Substitutions in an antibody Fv against a putative restriction endonuclease

The target is a putative restriction endonuclease from Actinomycetes, possibly a single domain of it: MPIHTRRHGRVQGGERDRTLERRCYARAGIPLYLLCDRELETVTLHSEPGSNDYRTVLSVTYGKSLLLPEPFGFELETADLI

The starting Fv, with each chain numbered sequentially, is: VH: EVQLVQSGAEVKKPGSSVKVSCKASGGTSSFYAISWVRQAPGQGLEWMGVILPQLGYADYAQKFQGRVTITADESTSTAYMELSSLRSEDTAVYYCARKEYLSGGKLGFYWGQGTLVTVSS VL: NFMLTQPHSVSESPGKTVTISCTRSSGSIGSNYVQWYQQRPGSAPTTVIYRDSNRQSGVPDRFSGSIDSSSNSASLTISGLKTEDEADYYCQSFDSSAGLQVFGGGTKLTVL

Predicted starting complex, target first:
């Protein structure tokens, strides 16, 4: 999968657990990591995996669109990410 | 042009499970979402959950958490909704709805014909 | 959690204009896009409007959607009514805090 999606606010796990998971995916070279945060009502895209973590981050408010870069190339409606 | 064809009507006993299929034809969008929506007799529409196969993502309305599973088989262009522990109030027409992400920021929307699930003893 | 309230029924004569309202009970109607669906008797729904005001392909331009922040509502307006427009109409919007797609109760449009 070129993308991993993590949910916060409906799925158990603290900030440290999310950070460790994200870094594992970045080290594995998974191009995109998507964090769906119910508490902040944000969707955050991490991209450009580096040696330890992703190098780029973009956050939008839930309900807004979020550009998914290559290999997708679409404006994702965050309302589809419950 | 996408067409969605759902599996046939089913009669089920309370406590059993049902699995409804939704097969897409004609469409070739590489990125889409499938939602499941039900409608009890004489009632309005109720959202059950969504799958985005390309993201490895599925989630469900809290009301159905633990009873519903939505899956997709991209090799056959078929989505599935399975509802367990059926009750009489689960009697409804179950619809799949597909949102395709198209070029230029446009969206395409398609609905299956519906599948009547009747739960009776 | 919010609700979307629609009138139970509306009616109007062929050739006239009708507006179906969809009022959000809490939070702003403008926070998330509103969709509109048409369901003719005995048929599956079809999508008419998405993202507040965009018509689905194949939908006549006599159908339009709008948002009114002051009344906290969305509206579906159908001009030049035809007998084929007789259907149930549902609005829908995403509740981002609840993680839920909320439907209005539906409006039965009768064209007399």
């Amino acid at each position: 999968m070129p993308i991993h999606t993590r949910r916060h606010g409906r799925v158990q796990g603290g900030e440290r657990d999310r950070t460790l998971e994200r870094r594992c995916y970045a080290r594995a070279g998974i191009p995109l990591y998507l964090l769906c945060d119910r508490e902040l009502e944000t969707v955050t895209l991490h991209s450009e995996p580096g040696s330890n973590d992703y190098r780029t981050v973009l956050s939008v408010t839930y309900g807004k669109s979020l550009l998914l870069p290559e290999p997708f190339g679409f404006e994702l409606e965050t309302a589809d990410l419950i | 042009e996408v067409q969605l064809v759902q599996s046939g009507a089913e009669v089920k006993k309370p406590g059993s499970s049902v699995k409804v299929s939704c097969k897409a034809s004609g469409g070739t969008s590489s990125f889409y979402a499938i939602s499941w929506v039900r409608q009890a007799p004489g009632q309005g529409l109720e959202w059950m959950g969504v799958i985005l196969p390309q993201l490895g993502y599925a989630d469900y309305a809290q009301k159905f958490q633990g009873r519903v599973t939505i899956t997709a088989d991209e090799s056959t262009s078929t989505a599935y909704m399975e509802l367990s522990s059926l009750r009489s109030e689960d009697t409804a027409v179950y619809y799949c709805a597909r949102k395709e992400y198209l070029s230029g920021g446009k969206l395409g929307f398609y609905w299956g014909q519906g599948t009547l699930v009747t739960v009776s003893s | 959690n919010f609700m979307l309230t629609q009138p139970h029924s509306v009616s109007e004569s062929p050739g006239k204009t009708v507006t179906i309202s969809c009022t959000r009970s809490s939070g702003s109607i403008g926070s998330n896009y509103v969709q509109w669906y048409q369901q003719r008797p005995g048929s599956a729904p079809t999508t008419v409007i998405y993202r507040d005001s965009n018509r689905q392909s194949g939908v006549p331009d006599r159908f339009s959607g709008s948002i009114d922040s002051s009344s906290n509502s969305a509206s579906l307006t159908i001009s030049g009514l035809k007998t084929e427009d007789e259907a149930d109409y549902y609005c829908q919007s995403f509740d981002s805090s609840a993680g839920l797609q909320v439907f209005g109760g539906g409006t039965k449009l009768t064209v007399l």

All structures here are computed, so every effect on binding is a prediction and not a measurement.

What does heavy Y101W, a larger aromatic in CDR-H3, do to the starting design?

Prediction: The candidate comes out behind, so the starting design remains the reference, the best design so far. Heavy Tyr101 lies along target Phe74, Glu75, Leu76 and Glu77, and hydrogen bonds to the Glu77 backbone and to Asp80. With tryptophan, the Fv cannot be placed reliably on the target. The larger ring may fit this space poorly.

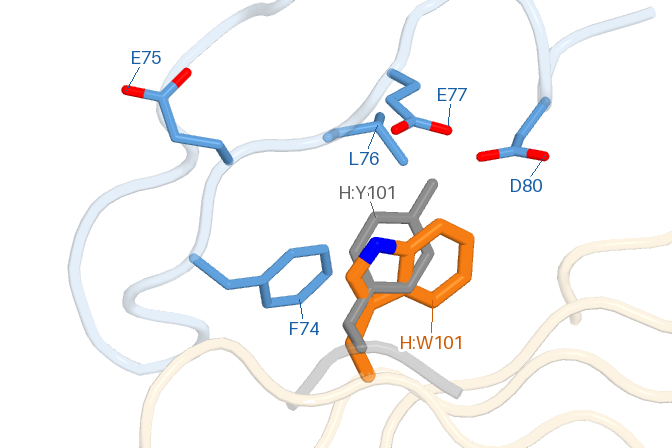
Heavy Y101W, with the old side chain in gray, the new one in orange, and target Phe74 to Glu77 and Asp80 in blue. These views use one predicted model apiece and draw its polar contacts as dashes; the description keeps to bonds found in a majority of the models.

How does heavy V50F/Y101F fare, with phenylalanine in both CDR-H2 and CDR-H3?

Prediction: It falls far behind the reference. Heavy Val50 only grazes target Asp80 and Ile82, so a ring there might crowd the target's C-terminal end, while heavy Phe101 lacks the tyrosine hydroxyl. No dependable binding arrangement emerges, and this candidate cannot separate the effects of the substitutions.

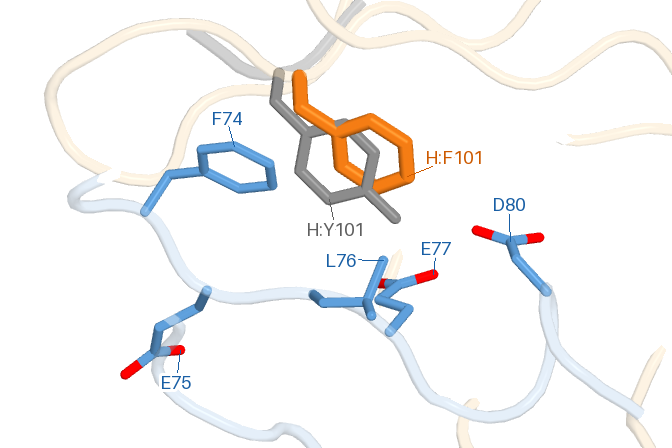
Heavy Y101F beside target Phe74 to Glu77 and Asp80.

What happens when heavy Y57E/Y101R replaces these tyrosines with charged residues?

Prediction: Predicted binding is greatly reduced. In the reference, heavy Tyr57 of CDR-H2 rests against target Thr5, Arg7 and Leu81 and hydrogen bonds to the Ile82 backbone. Flexible, charged side chains probably make poor replacements for this ring and that of heavy Tyr101, which both cover partly nonpolar surface. The new complex is too uncertain to show which loss matters more.

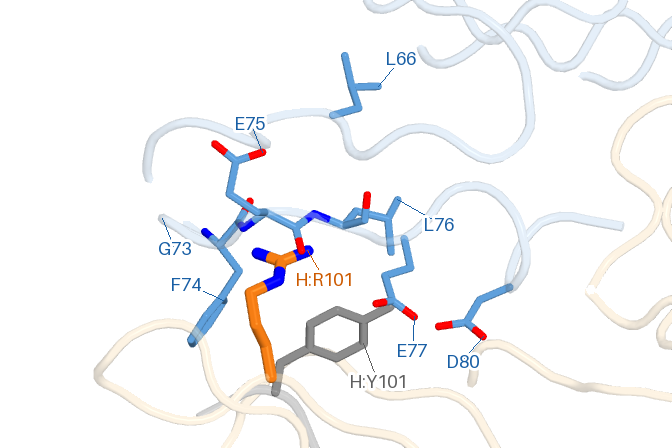
Heavy Y101R overlaid on the reference pose, near target Phe74, Leu76, Glu77 and Asp80.

And heavy Y101H, which offers a smaller ring?

Prediction: This is expected to hurt badly. Histidine is more polar than tyrosine and shorter in reach, so it may cover target Phe74 and Leu76 less well. That is an inference from the old contacts, since the candidate settles into no clear position.

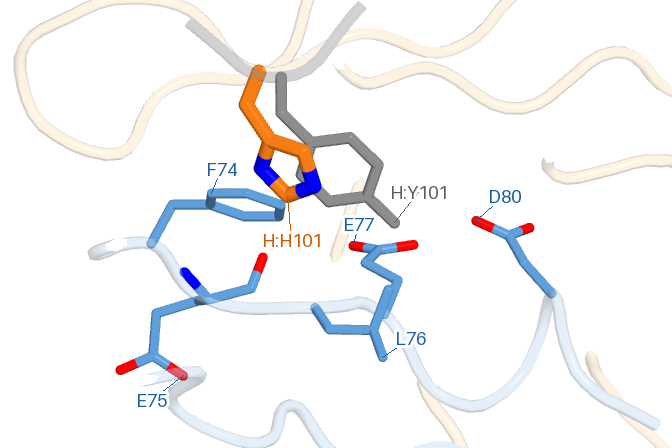
Heavy Y101H with target Phe74, Glu75, Leu76, Glu77 and Asp80.

What does the same exchange do in CDR-H1, as heavy Y32H?

Prediction: Predicted binding is essentially unchanged, and the substitution is not kept. Neither tyrosine nor histidine makes a lasting contact with the target from here, which probably explains the tolerance.

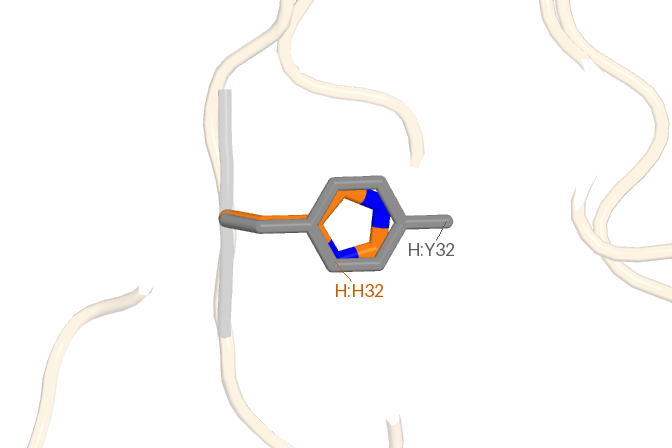
Heavy Y32H, with no target residue near enough to be drawn.

How about heavy S30N, which puts an amide in the same loop?

Prediction: The candidate comes out about level, and the reference stays. Neither the serine nor the asparagine engages the target consistently. Elsewhere, a hydrogen bond from light Ser96 to target Glu41 disappears at no evident cost.

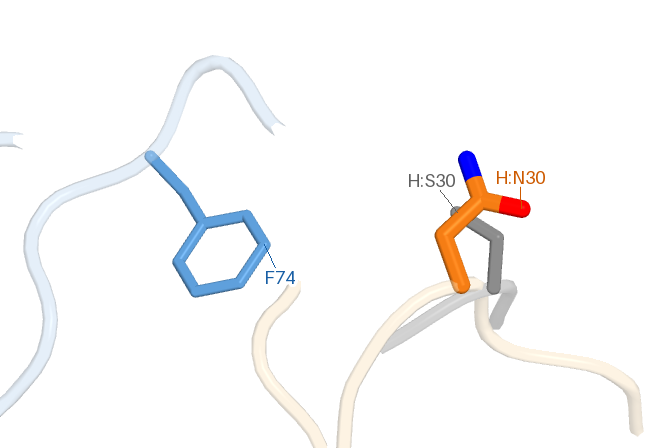
Heavy S30N near target Phe74.

What follows from enlarging alanines in CDR-H2 and CDR-L3, with heavy A58I/light A98V?

Prediction: The pair is expected neither to help nor to hurt, and is not carried forward. Heavy Ala58 just brushes target Arg7, whereas heavy Ile58 hydrogen bonds to it through the backbone, a bond that needs no particular side chain. Light position 98 has no persistent target contact before or after. Heavy Asp59 gains a salt bridge to target Arg38, so added contacts do not always bring a predicted advantage.

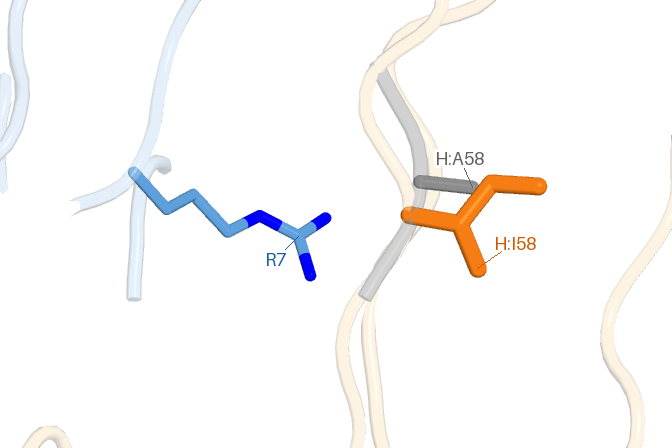
Heavy A58I beside target Arg7.

What if heavy K99Y trades a CDR-H3 charge for an aromatic ring?

Prediction: It is predicted to destabilize the complex severely. Heavy Lys99 forms salt bridges with target Glu77 and Asp80 and also leans against Asp80. Tyrosine cannot offset this acidic patch, a likely reason that the candidate has no well-defined place on the target.

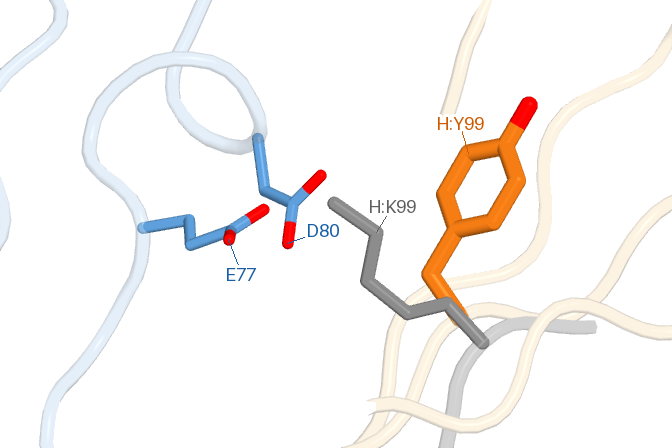
Heavy K99Y superimposed on the reference pose, with target Glu77 and Asp80.

How does the complex respond to light G99L, which adds a side chain in CDR-L3?

Prediction: Predicted binding is improved, and this candidate becomes the reference. Light Gly99 hardly reaches target Arg38 and Ile82, but leucine nestles against both and against Tyr62. It plausibly fills space that glycine leaves empty, burying nonpolar surface. Heavy Asp59 also gains a salt bridge to target Arg38, while light Ser96 loses its hydrogen bond to target Glu41 and its contact with Tyr62.

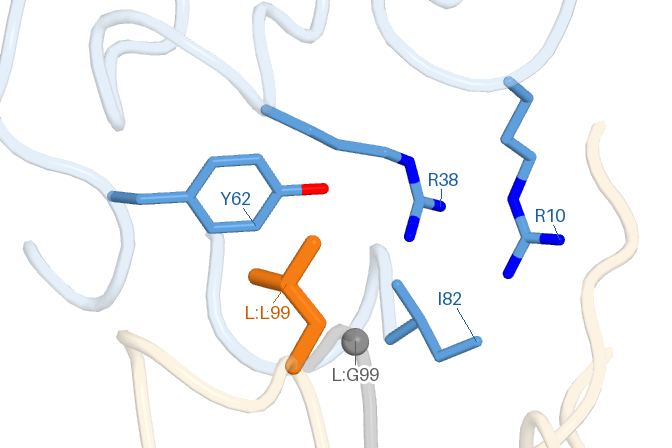
Light G99L among target Arg10, Arg38, Tyr62 and Ile82.

With light Leu99 in place, what does heavy S30D do?

Prediction: The candidate lands far behind in the prediction, with no trustworthy bound structure. The contacts do not explain this, because heavy Ser30 has no regular partner on the target. Since the similarly sized asparagine is tolerated in the earlier background, the negative charge may be responsible.

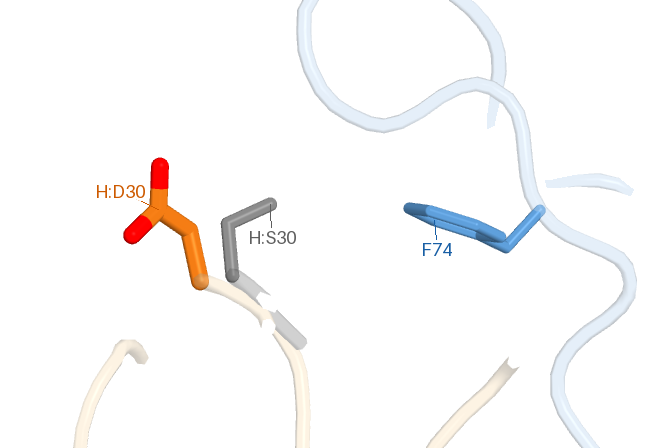
Heavy S30D laid over the reference pose, near target Phe74.

What is the effect of heavy L52Y/D59Q, both in CDR-H2?

Prediction: Together they are expected to hurt a great deal. Heavy Leu52 sits against target Asp80 and Leu81, while heavy Asp59 pairs with target Arg7, Arg10 and Arg38 and touches Ile82. Tyrosine could crowd the first site, and glutamine removes the charge facing the arginines. The candidate's placement is uncertain, and either substitution could be responsible.

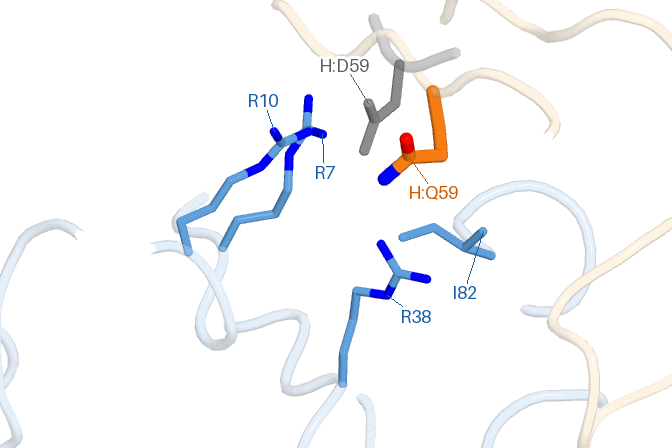
Heavy D59Q with target Arg7, Arg10, Arg38 and Ile82.

Where does heavy D59Y/Y101W, with large aromatics at both sites, come out?

Prediction: It comes out far behind the reference. Heavy Tyr59 lies against target Arg38 and Ile82, but the aspartate's salt bridges are gone. Heavy Trp101 contacts target Phe74, Leu76 and Asp80 without the tyrosine's hydrogen bonds. Packing shifts nearby too, with heavy Val50 meeting target Ile82 and heavy Leu52 leaving target Asp80. The new packing apparently cannot repay the lost polar interactions, though each substitution's share is unknown.

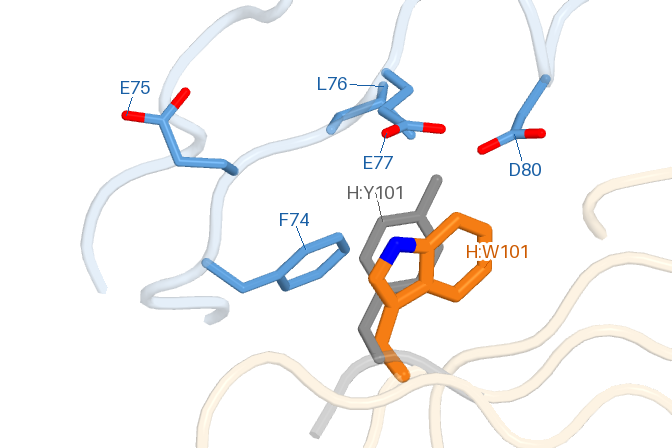
Heavy Y101W alongside target Phe74 to Glu77 and Asp80.

What about light R51N, which puts a shorter, neutral residue in CDR-L2?

Prediction: Predicted binding is sharply reduced. The salt bridge from light Arg51 to target Glu77 becomes a hydrogen bond from asparagine. Heavy Tyr101 gains contact with that glutamate, but light Ser31 loses a backbone hydrogen bond to target Lys64, and light Phe94 parts from target Gly63. This suggests that a neutral donor cannot stand in for the positive charge here.

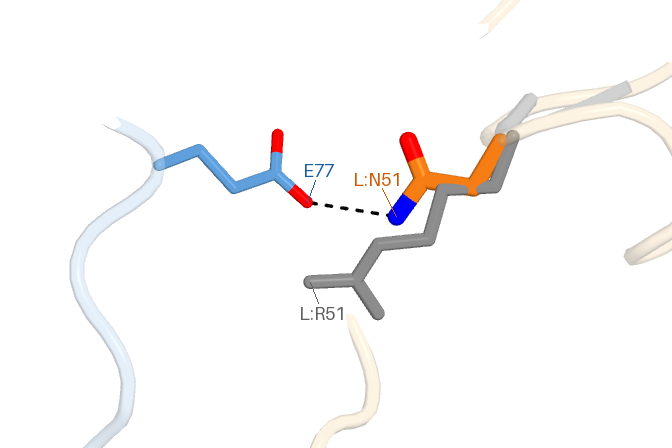
Light R51N beside target Glu77.

How does heavy Y101F fare as a single substitution on this reference?

Prediction: It comes out ahead and joins light G99L in the new reference. Heavy Phe101 rests on target Phe74 and Asp80, giving up the hydrogen bonds to Asp80 and the Glu77 backbone. Heavy Val50 now meets target Ile82, heavy Tyr57 reaches target Cys36, and light Tyr33 touches target Glu77. Other losses include the salt bridge from heavy Lys99 to target Glu77. Much the same new packing appears with heavy D59Y/Y101W, so it cannot fully explain the gain. A six-membered ring seems to matter more here than the hydroxyl. The result also casts suspicion on heavy V50F in the earlier pair, although that candidate lacks light Leu99.

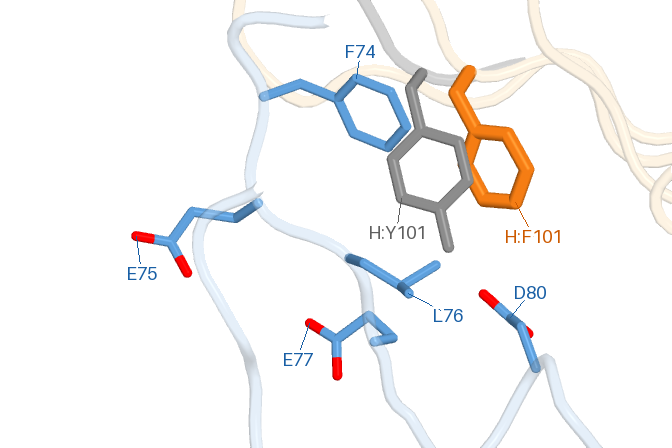
Heavy Y101F near target Phe74, Leu76, Glu77 and Asp80.

What does removing a hydroxyl do in CDR-H2, with heavy Y57F?

Prediction: This is predicted to destabilize the complex, and the reference keeps its tyrosine. Phenylalanine preserves the contacts with target Thr5, Arg7, Cys36 and Leu81 but loses the hydrogen bond to the Leu81 backbone. With the ring's neighbors unchanged, that bond is the likely difference.

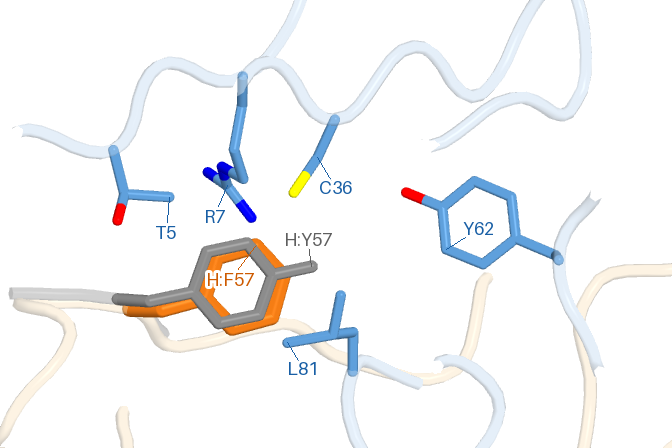
Heavy Y57F among target Thr5, Arg7, Cys36, Tyr62 and Leu81.

How does light S97Q/L99D, a more polar CDR-L3, compare?

Prediction: It trails the reference by a wide margin. Light Ser97 only skims target Glu41, while light Leu99 fits against target Arg38 and Tyr62. Aspartate might seem a natural partner for the arginine, yet no convincing complex forms. Losing leucine's nonpolar surface is a plausible cause, though the glutamine may contribute.

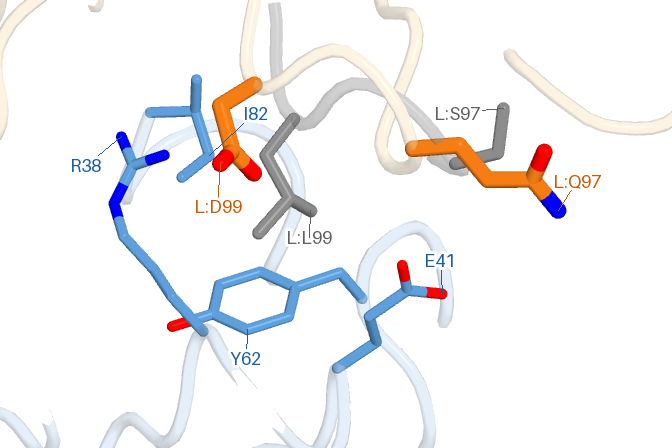
Light S97Q/L99D overlaid on the reference pose, with target Arg38, Glu41, Tyr62 and Ile82.

What comes of heavy F101Y/L107K, which restores tyrosine and adds a lysine in CDR-H3?

Prediction: The pair is predicted to stabilize the complex, and both substitutions are kept. Heavy Leu107 has no sustained target contact, whereas lysine forms a salt bridge with target Glu77. Heavy Tyr101 covers target Phe74 and Leu76 and recovers its hydrogen bonds to Asp80 and the Glu77 backbone. Heavy Lys99 again pairs with target Glu77, while light Tyr33 leaves that residue and light Gln101 loses a hydrogen bond to the target Ile82 backbone. Extra positive charge plausibly suits this acidic patch, but the gain belongs to the substitutions together.

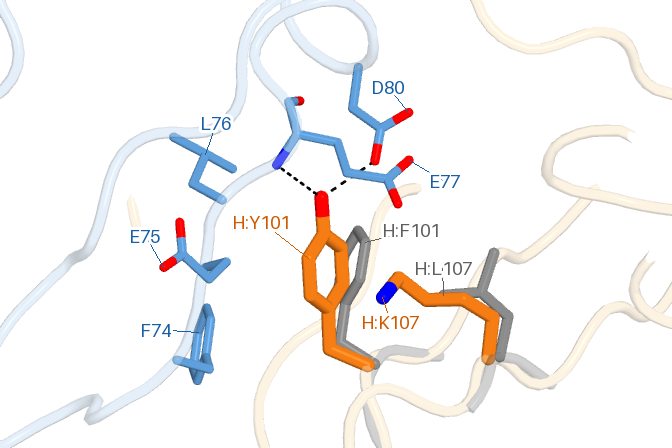
Heavy F101Y/L107K with target Phe74 to Glu77 and Asp80.

This candidate is the best overall and comes out far ahead of the starting design in the prediction, with a confidently modelled interface. Because heavy position 101 has returned to tyrosine, it differs from the start only by light G99L and heavy L107K.

Its sequence is: VH: EVQLVQSGAEVKKPGSSVKVSCKASGGTSSFYAISWVRQAPGQGLEWMGVILPQLGYADYAQKFQGRVTITADESTSTAYMELSSLRSEDTAVYYCARKEYLSGGKKGFYWGQGTLVTVSS VL: NFMLTQPHSVSESPGKTVTISCTRSSGSIGSNYVQWYQQRPGSAPTTVIYRDSNRQSGVPDRFSGSIDSSSNSASLTISGLKTEDEADYYCQSFDSSALLQVFGGGTKLTVL

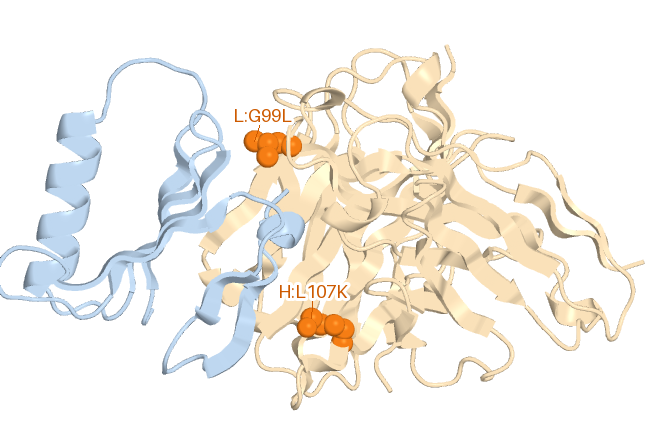
The whole final complex, with the target in pale blue, the binder in pale orange and the side chains that differ from the start as orange spheres.

The predictions favor a binder that matches the target's charged patches. Heavy Lys99, heavy Lys107 and light Arg51 bring positive charge to target Glu77, and heavy Lys99 also pairs with target Asp80. Heavy Asp59 supplies the negative charge for target Arg7 and Arg38.

Around those charges, they favor well-fitted nonpolar side chains. Heavy Phe31 and a six-membered aromatic ring at heavy position 101, either tyrosine or phenylalanine, cover the surface around target Phe74. Light Leu99 and light Phe94 meet target Tyr62, while heavy Val50 and heavy Leu52 contact target Ile82 and Leu81, respectively. Heavy position 57 does best with tyrosine, whose hydroxyl reaches the target backbone.

They disfavor removing the charge at heavy position 99 or light position 51, placing tryptophan or histidine at heavy position 101, and putting aspartate at heavy position 30. Less certainly, because the evidence comes from paired substitutions, they also argue against rings at heavy positions 50 and 52, a neutral residue at heavy position 59, and charges at heavy positions 57 and 101 or light position 99.